Mutations in a minibinder against a Glycomyces CGNR zinc finger protein

The target was a CGNR zinc finger domain-containing protein from Glycomyces, possibly a single domain of it. The site spanned an acidic stretch of helix and loop and a neighbouring pair of strands.

Target sequence: MAITRPLSGEPLPLDLLDTVWMSNGAPFDMFGVPGALRDWLDGHDLPADAPEAEVREHLTEARESIRAVLQREEGGEARLNAVLAHGTRRLQLFEGRPAAVDEVDDPARLPGWRCAVEFLDLFERKADRIRKCANHECILWYLDTTRNGSRRWHSMETCGNRAKAVRYHQRHA

Starting binder, 72 residues: SKKELKKEIAKKLIRIVKRALYKIYYKIVKKLQKKYGKGSPKTAALRRIVTQALANIYHSLRNKIEKYFSKN

The two are predicted to dock like this:
Amino acid sequence: MAITRPLSGEPLPLDLLDTVWMSNGAPFDMFGVPGALRDWLDGHDLPADAPEAEVREHLTEARESIRAVLQREEGGEARLNAVLAHGTRRLQLFEGRPAAVDEVDDPARLPGWRCAVEFLDLFERKADRIRKCANHECILWYLDTTRNGSRRWHSMETCGNRAKAVRYHQRHA
Amino acid sequence: SKKELKKEIAKKLIRIVKRALYKIYYKIVKKLQKKYGKGSPKTAALRRIVTQALANIYHSLRNKIEKYFSKN
């Protein structure tokens, strides 16, 4: 595969934020690479059968609304709530097992909506552990799972030891 | 391990079912939107019915697949 991400494996809403990273002093959005959006959706067990352009548009909207909330941008709460307003989750018991029925007003919105819902869950439970990498030239987000909340870098080896991300090695490895 | 392999096979089958049902869901909802209008009460009512029906099928198949691989 042509894309090597500088950070992957974070919880879904944070992994979504990390589809954009700094490379050669500018933001690189992996969703602009042919096939990358579909691969990302597949890796997260998210539906990918709607037209790619529609899904990309809505998923990007969700991504940036989450970023706006975390960065405390003016209007971020309203942006996220606008995404959330497109769907509902009904809780049920089905054949003796808990089940949820997610409904969105436009099927192409389902992946982005799911990311926004999971962000609310993560934010409620672990807000103080959602961290932006301390390197000012880095825009990656991670969940600090260390015992004492001491993680400051998305990777000590790449960002803690370097002034900026290794864009070309990451892109071509 | 054999148990880990069975879990992976079950997970893949459930994912295939989920993808197939989502494709059907997408097609039906788009046809409803085209026929009755995206924001119409009729589209919303029929979308809700279709969503629930497909969710029931999904959960039933997921439960059956998980049960099969837990016993075999």
């Amino acid at each position: 595969m042509a894309i090597t991400r500088p950070l992957s494996g974070e919880p879904l809403p944070l992994d979504l934020l990390d589809t954009v990273w700094m490379s050669n002093g500018a933001p690189f959005d992996m969703f602009g690479v042919p096939g990358a959006l579909r691969d990302w959706l597949d890796g997260h067990d998210l539906p990918a059968d709607a037209p790619e352009a529609e899904v990309r548009e809505h998923l990007t909207e969700a991504r940036e609304s989450i970023r706006a909330v975390l960065q405390r941008e003016e209007g971020g709460e309203a942006r996220l709530n606008a995404v959330l307003a497109h769907g509902t989750r009904r809780l049920q018991l089905f054949e003796g097992r808990p089940a949820a029925v997610d409904e969105v007003d436009d099927p192409a919105r389902l992946p982005g909506w799911r990311c926004a819902v999971e962000f609310l869950d993560l934010f409620e439970r672990k807000a103080d552990r959602i961290r932006k990498c301390a390197n000012h030239e880095c825009i990656l987000w991670y969940l600090d799972t260390t015992r004492n909340g001491s993680r400051r870098w998305h990777s000590m080896e790449t960002c803690g030891n370097r002034a900026k991300a290794v864009r070309y090695h990451q892109r071509h490895a | 391990s054999k148990k880990e392999l069975k879990k992976e096979i079950a997970k893949k089958l459930i994912r295939i079912v989920k993808r197939a049902l989502y494709k059907i869901y997408y097609k039906i909802v788009k046809k409803l939107q085209k026929k009755y209008g995206k924001g119409s009460p009729k589209t919303a009512a029929l979308r809700r019915i279709v969503t629930q029906a497909l969710a029931n099928i999904y959960h039933s198949l997921r439960n059956k697949i998980e049960k099969y691989f837990s016993k075999n």

The binder's first helix lay across target residues Asp42 to Pro51 and Pro107, while its second followed the strands from Arg90 to Val104. All structures and effects described here are a structural model's predictions, plausible but untested. Each design introduced one binder mutation into the template, meaning the best sequence at that point.

Design 1. Arg47 to Ile replaced a second-helix residue that formed a salt bridge with target Glu103 and touched Asp105. The ranking was essentially unchanged, and the template was kept. Isoleucine rested against Glu103 without pairing with its charge, suggesting that the salt bridge contributed little.

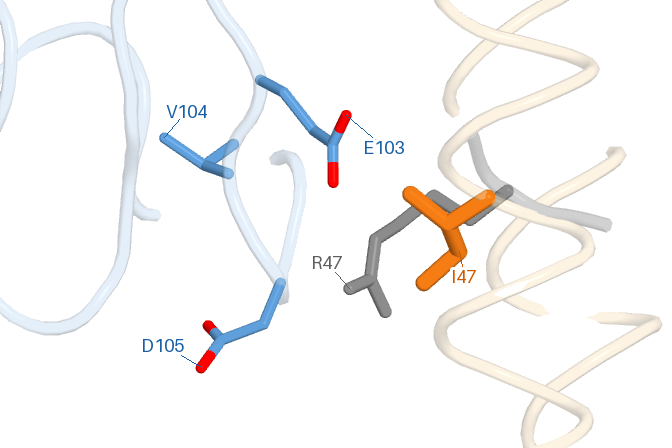
Arg47 to Ile beside target Glu103, Val104 and Asp105, with the old side chain gray, the new one orange and target residues blue. Dashes in these pictures mark polar contacts in a single prediction; some don't hold up in repeat predictions, and the text doesn't count them.

Design 2. Tyr22 to Phe removed a first-helix hydroxyl. The tyrosine had contacted target Pro47, Asp49, Pro107 and Leu110 and hydrogen-bonded to the Pro107 backbone. Predicted binding stayed level, so the mutation was not adopted. Phenylalanine kept the same neighbours without the hydrogen bond, which therefore seemed dispensable.

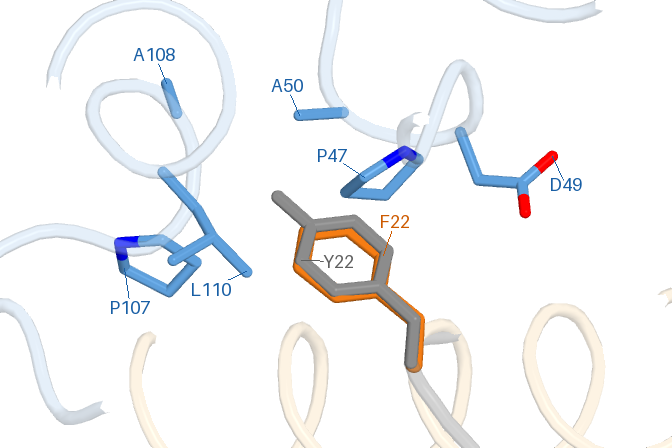
Tyr22 to Phe among target Pro47, Asp49, Pro107 and Leu110.

Design 3. Arg48 to Asp reversed a second-helix charge that lay against target Glu103 and the similarly charged Arg90. This was predicted to weaken binding greatly and was discarded. The complex could not be placed reliably, leaving the new contacts unknown. Aspartate might have suited Arg90, but it probably repelled Glu103 and lacked arginine's long packing surface.

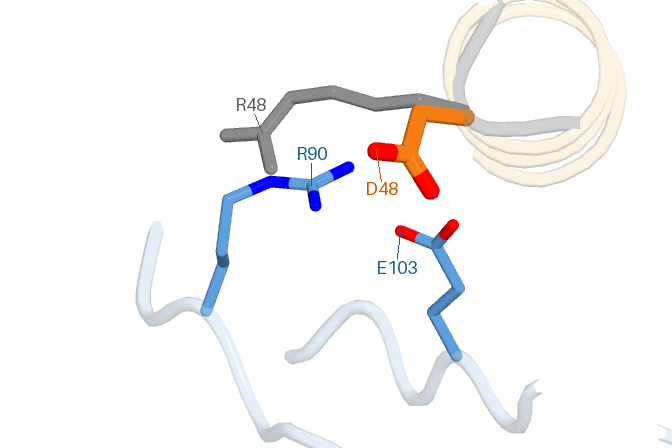
Arg48 to Asp, overlaid on the template's pose, with target Arg90 and Glu103.

Design 4. Glu66 to Gln neutralized a residue late in the second helix that formed a salt bridge with target Arg97. The design ranked alongside the template, which remained in use. Glutamine hydrogen-bonded to the same arginine, apparently an adequate substitute at this edge of the site.

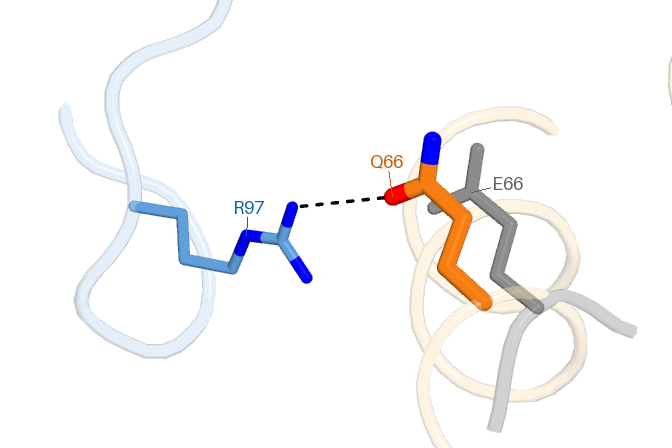
Glu66 to Gln beside target Arg97.

Design 5. Tyr22 to His put a smaller, more polar ring among target Pro47, Asp49, Pro107 and Leu110. The ranking hardly moved, and tyrosine was retained. Histidine reached only Pro47, and binder Lys30 lost its salt bridges to target Glu54 and Asp106. Binder Tyr26 gained contact with target Asp49, perhaps compensating in part.

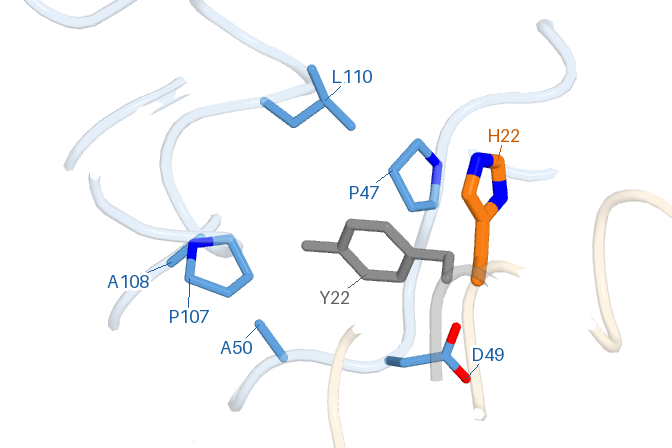
Tyr22 to His among target Pro47, Asp49, Pro107 and Leu110.

Design 6. His59 to Phe changed a second-helix residue that touched target Phe94 and Ala99 and hydrogen-bonded to the Ala100 backbone. The mutation was predicted to strengthen binding, and this design became the template. Phenylalanine gave up the hydrogen bond but extended to Val101 while keeping Phe94 and Ala99. Fuller coverage of this hydrophobic strand surface probably outweighed the lost polar contact.

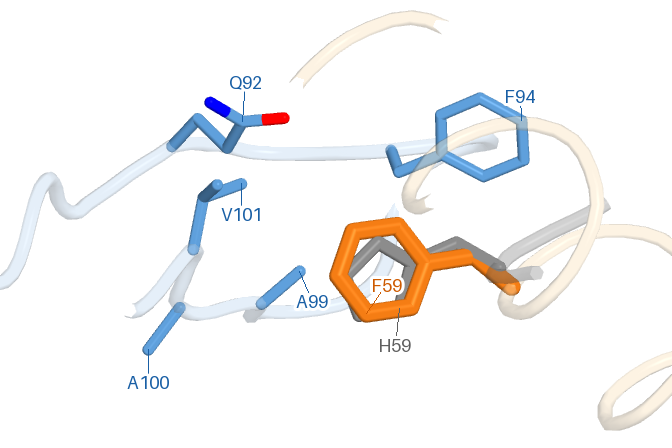
His59 to Phe near target Phe94, Ala99, Ala100 and Val101.

Design 7. Gln52 to Tyr enlarged a second-helix residue that, in the new template, hydrogen-bonded to target Gln92. It ranked lower and was set aside. Tyrosine left Gln92, hydrogen-bonded to Arg90 and lay against Arg90 and Val101. Binder Arg47 and Arg48 lost packing with target Glu103 and Arg90, respectively, so the ring may have disturbed the seating of the helix.

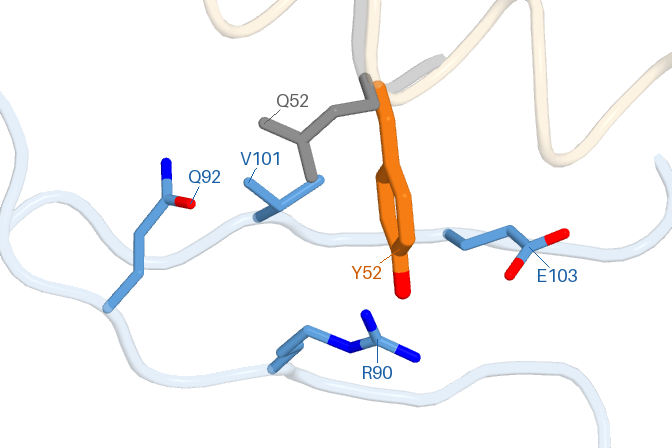
Gln52 to Tyr near target Arg90, Gln92 and Val101.

Design 8. Phe59 to Val shortened the side chain covering target Phe94, Ala99 and Val101. Predicted binding weakened sharply, and phenylalanine stayed. Valine touched Phe94 and Ala99 but not Val101, and binder Arg47 and Arg48 again lost packing contacts. Hydrophobicity alone seemed insufficient, since a short, branched residue could not span the patch and also tends to suit helices poorly.

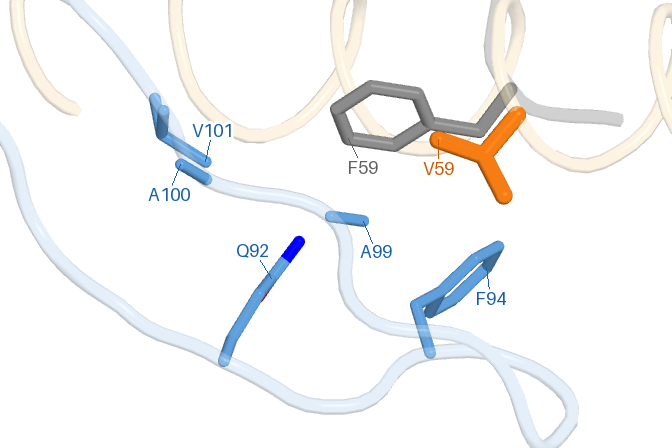
Phe59 to Val near target Phe94, Ala99 and Val101.

Design 9. Lys23 to Leu removed a first-helix charge from a residue resting against target Asp49. No appreciable change in binding was predicted, and the template stood. Leucine only grazed Asp49, suggesting that little depended on this contact.

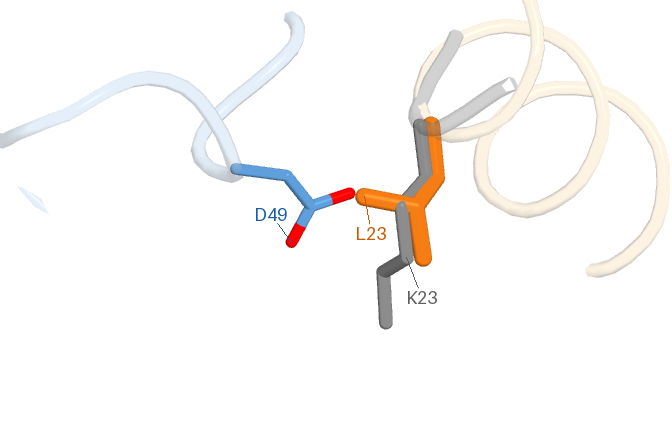
Lys23 to Leu beside target Asp49.

Design 10. Phe59 to Asn substituted a small amide for the ring over target Phe94, Ala99 and Val101. The design ranked lower and was dropped. Asparagine retained only Phe94, probably leaving the hydrophobic patch poorly covered, and binder Arg48 lost its packing with target Arg90. The contacts did not explain why the penalty was smaller than with valine.

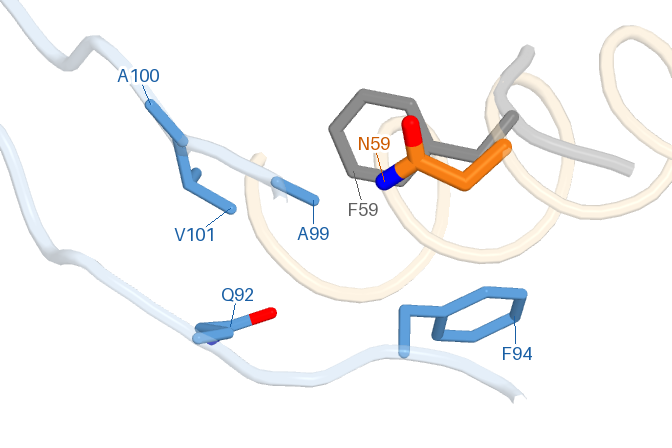
Phe59 to Asn near target Phe94, Ala99 and Val101.

Design 11. Arg19 to His altered the first-helix residue that formed a salt bridge with target Asp42. Its rank matched the template's closely, and arginine was kept. Histidine hydrogen-bonded to target Asp49 instead, so this acidic region appeared to accept alternative polar pairings.

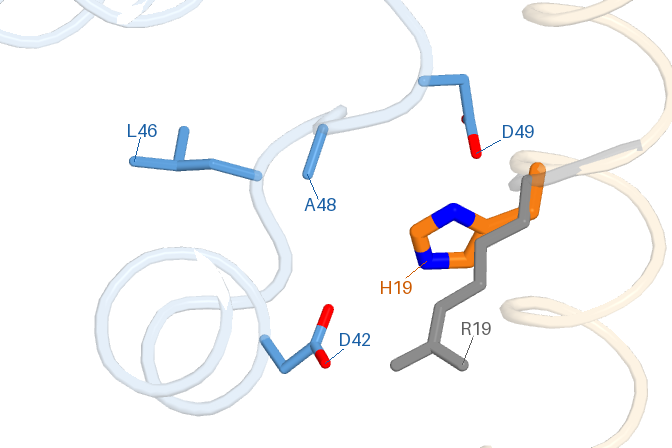
Arg19 to His near target Asp42 and Asp49.

Design 12. Asn56 to Asp added a negative charge to a second-helix residue adjoining target Phe94. Predicted binding was about the same, and the mutation was not carried forward. Aspartate preserved the Phe94 contact, probably because its shape nearly matches that of asparagine.

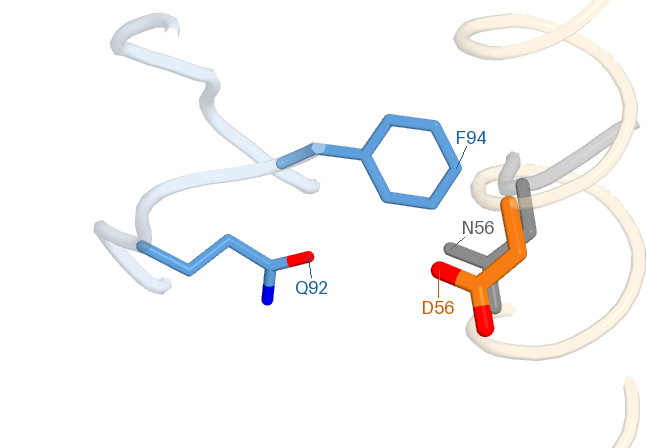
Asn56 to Asp near target Gln92 and Phe94.

Design 13. Lys18 to Val replaced a first-helix residue that formed a salt bridge with target Asp45 and hydrogen-bonded to its backbone. The ranking held steady, leaving the template in place. Valine made no persistent target contact, while binder Tyr22 gained contacts with target Ala50 and Pro107. The lysine's interactions were either minor or offset by this adjustment.

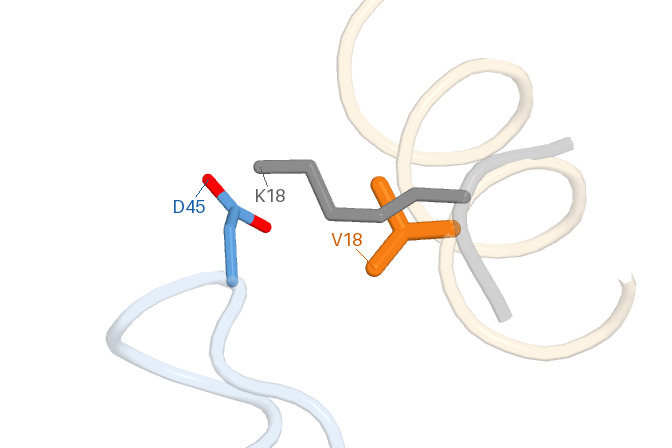
Lys18 to Val beside target Asp45.

Design 14. Arg15 to Met changed a first-helix residue that only brushed target Asp42 and Asp45 in the template. The design ranked neither clearly higher nor lower and was not adopted. Methionine settled against Asp45, and the positive charge seemed unnecessary at this peripheral position.

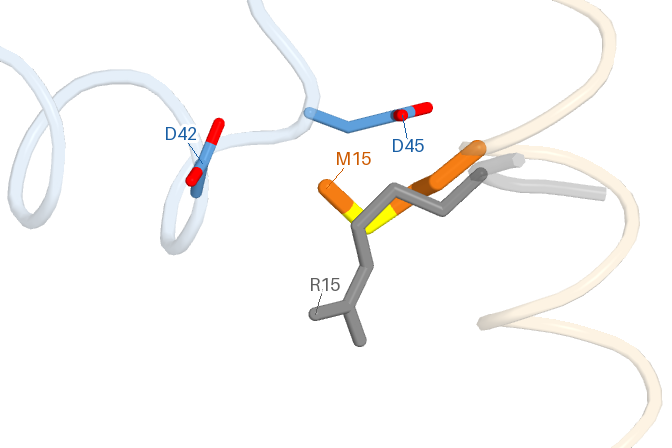
Arg15 to Met near target Asp42 and Asp45.

Design 15. Gln52 to His exchanged the amide that hydrogen-bonded to target Gln92 for an imidazole ring. Binding was predicted to weaken, so glutamine remained. Like tyrosine, histidine lay against Arg90 and Val101 instead of bonding to Gln92, and the same packing contacts of binder Arg47 and Arg48 disappeared. A new hydrogen bond from binder Asn56 to target Gln92 did not make up the difference. The position appeared to suit a flexible amide better than a ring.

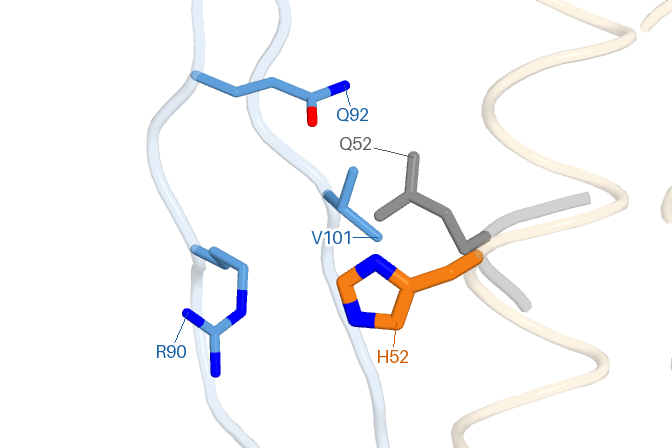
Gln52 to His near target Arg90, Gln92 and Val101.

Design 16. Ser60 to Tyr greatly enlarged a second-helix residue touching target Phe94. Predicted binding was largely unaffected, and the template was retained. Tyrosine contacted Phe94 and found no new partner, so its extra bulk probably faced solvent.

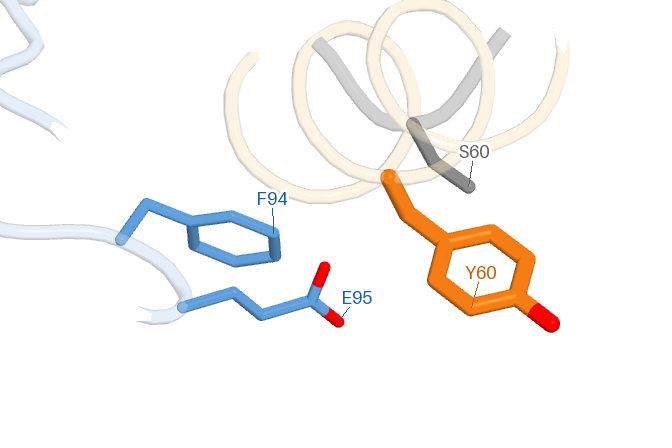
Ser60 to Tyr near target Phe94 and Glu95.

Design 17. Asn56 to Lys placed a long, positive side chain at a position contacting target Phe94. This design ranked lower and was not pursued. Lysine still touched Phe94, but binder Arg48 lost its packing with target Arg90. Because aspartate had been tolerated, the added length or a positive charge near the arginine-bearing strands may have been responsible, although the contacts did not settle this.

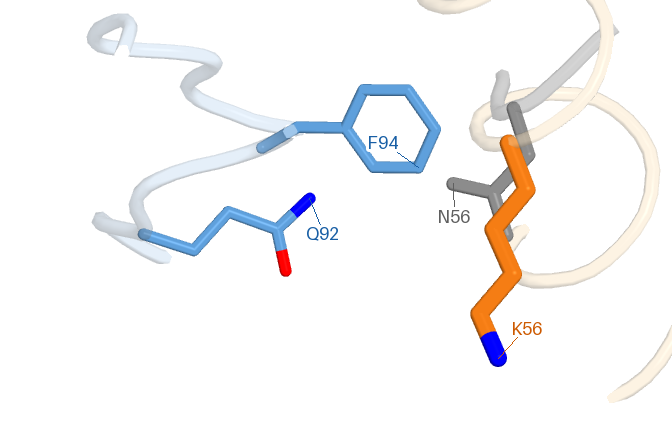
Asn56 to Lys near target Gln92 and Phe94.

Design 18. Gln33 to Trp changed a residue late in the first helix that hydrogen-bonded to the backbone of target Asp105. The design ranked higher and replaced the template. Tryptophan lay against target Asp106 and Pro107, joining binder Tyr25, Tyr26 and Val29 around the proline. Aromatic rings stack favorably on proline, which probably outweighed the lost hydrogen bond and the loss of contacts made by binder Lys18, Lys23 and Tyr25.

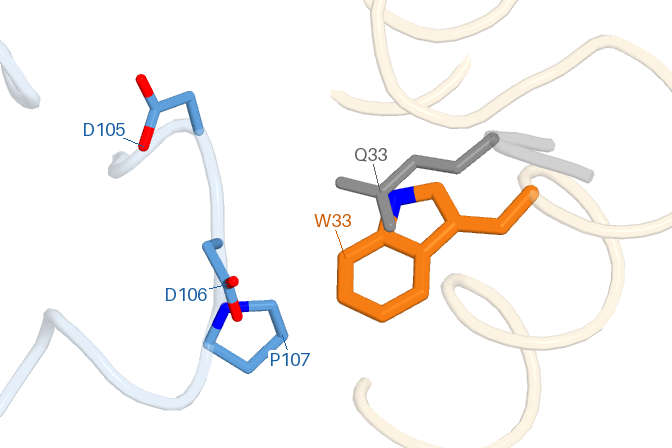
Gln33 to Trp near target Asp105, Asp106 and Pro107.

The best design overall was design 18, which carried His59 to Phe and Gln33 to Trp. It ranked far higher than the starting binder, and its interface was predicted with confidence.

Final binder: SKKELKKEIAKKLIRIVKRALYKIYYKIVKKLWKKYGKGSPKTAALRRIVTQALANIYFSLRNKIEKYFSKN

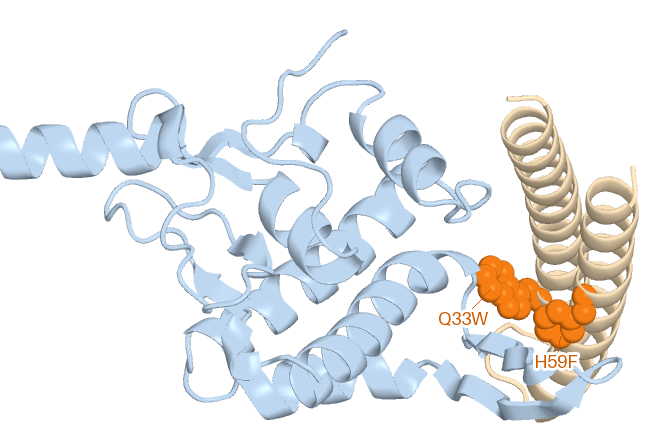
The final complex, with the target pale blue, the binder pale orange and side chains that differ from the start as orange spheres.

The predictions favored aromatic coverage of two target surfaces, even at the cost of backbone hydrogen bonds. The strand patch of Phe94, Ala99 and Val101 was best served by phenylalanine at binder position 59. Target Pro107, already surrounded by binder Tyr25, Tyr26 and Val29, favored tryptophan at position 33. Between these surfaces, the predictions supported keeping binder Arg48 against target Arg90 and Glu103, binder Gln52 bonded to target Gln92, and a compact asparagine or aspartate at position 56.

The substitutions tried at binder positions 15, 18, 19, 22, 23, 47, 60 and 66 were individually tolerated, including several that removed salt bridges. The predictions argued against small side chains at 59, aspartate at 48, rings at 52 and lysine at 56, all on the second helix where it faced the target's strands.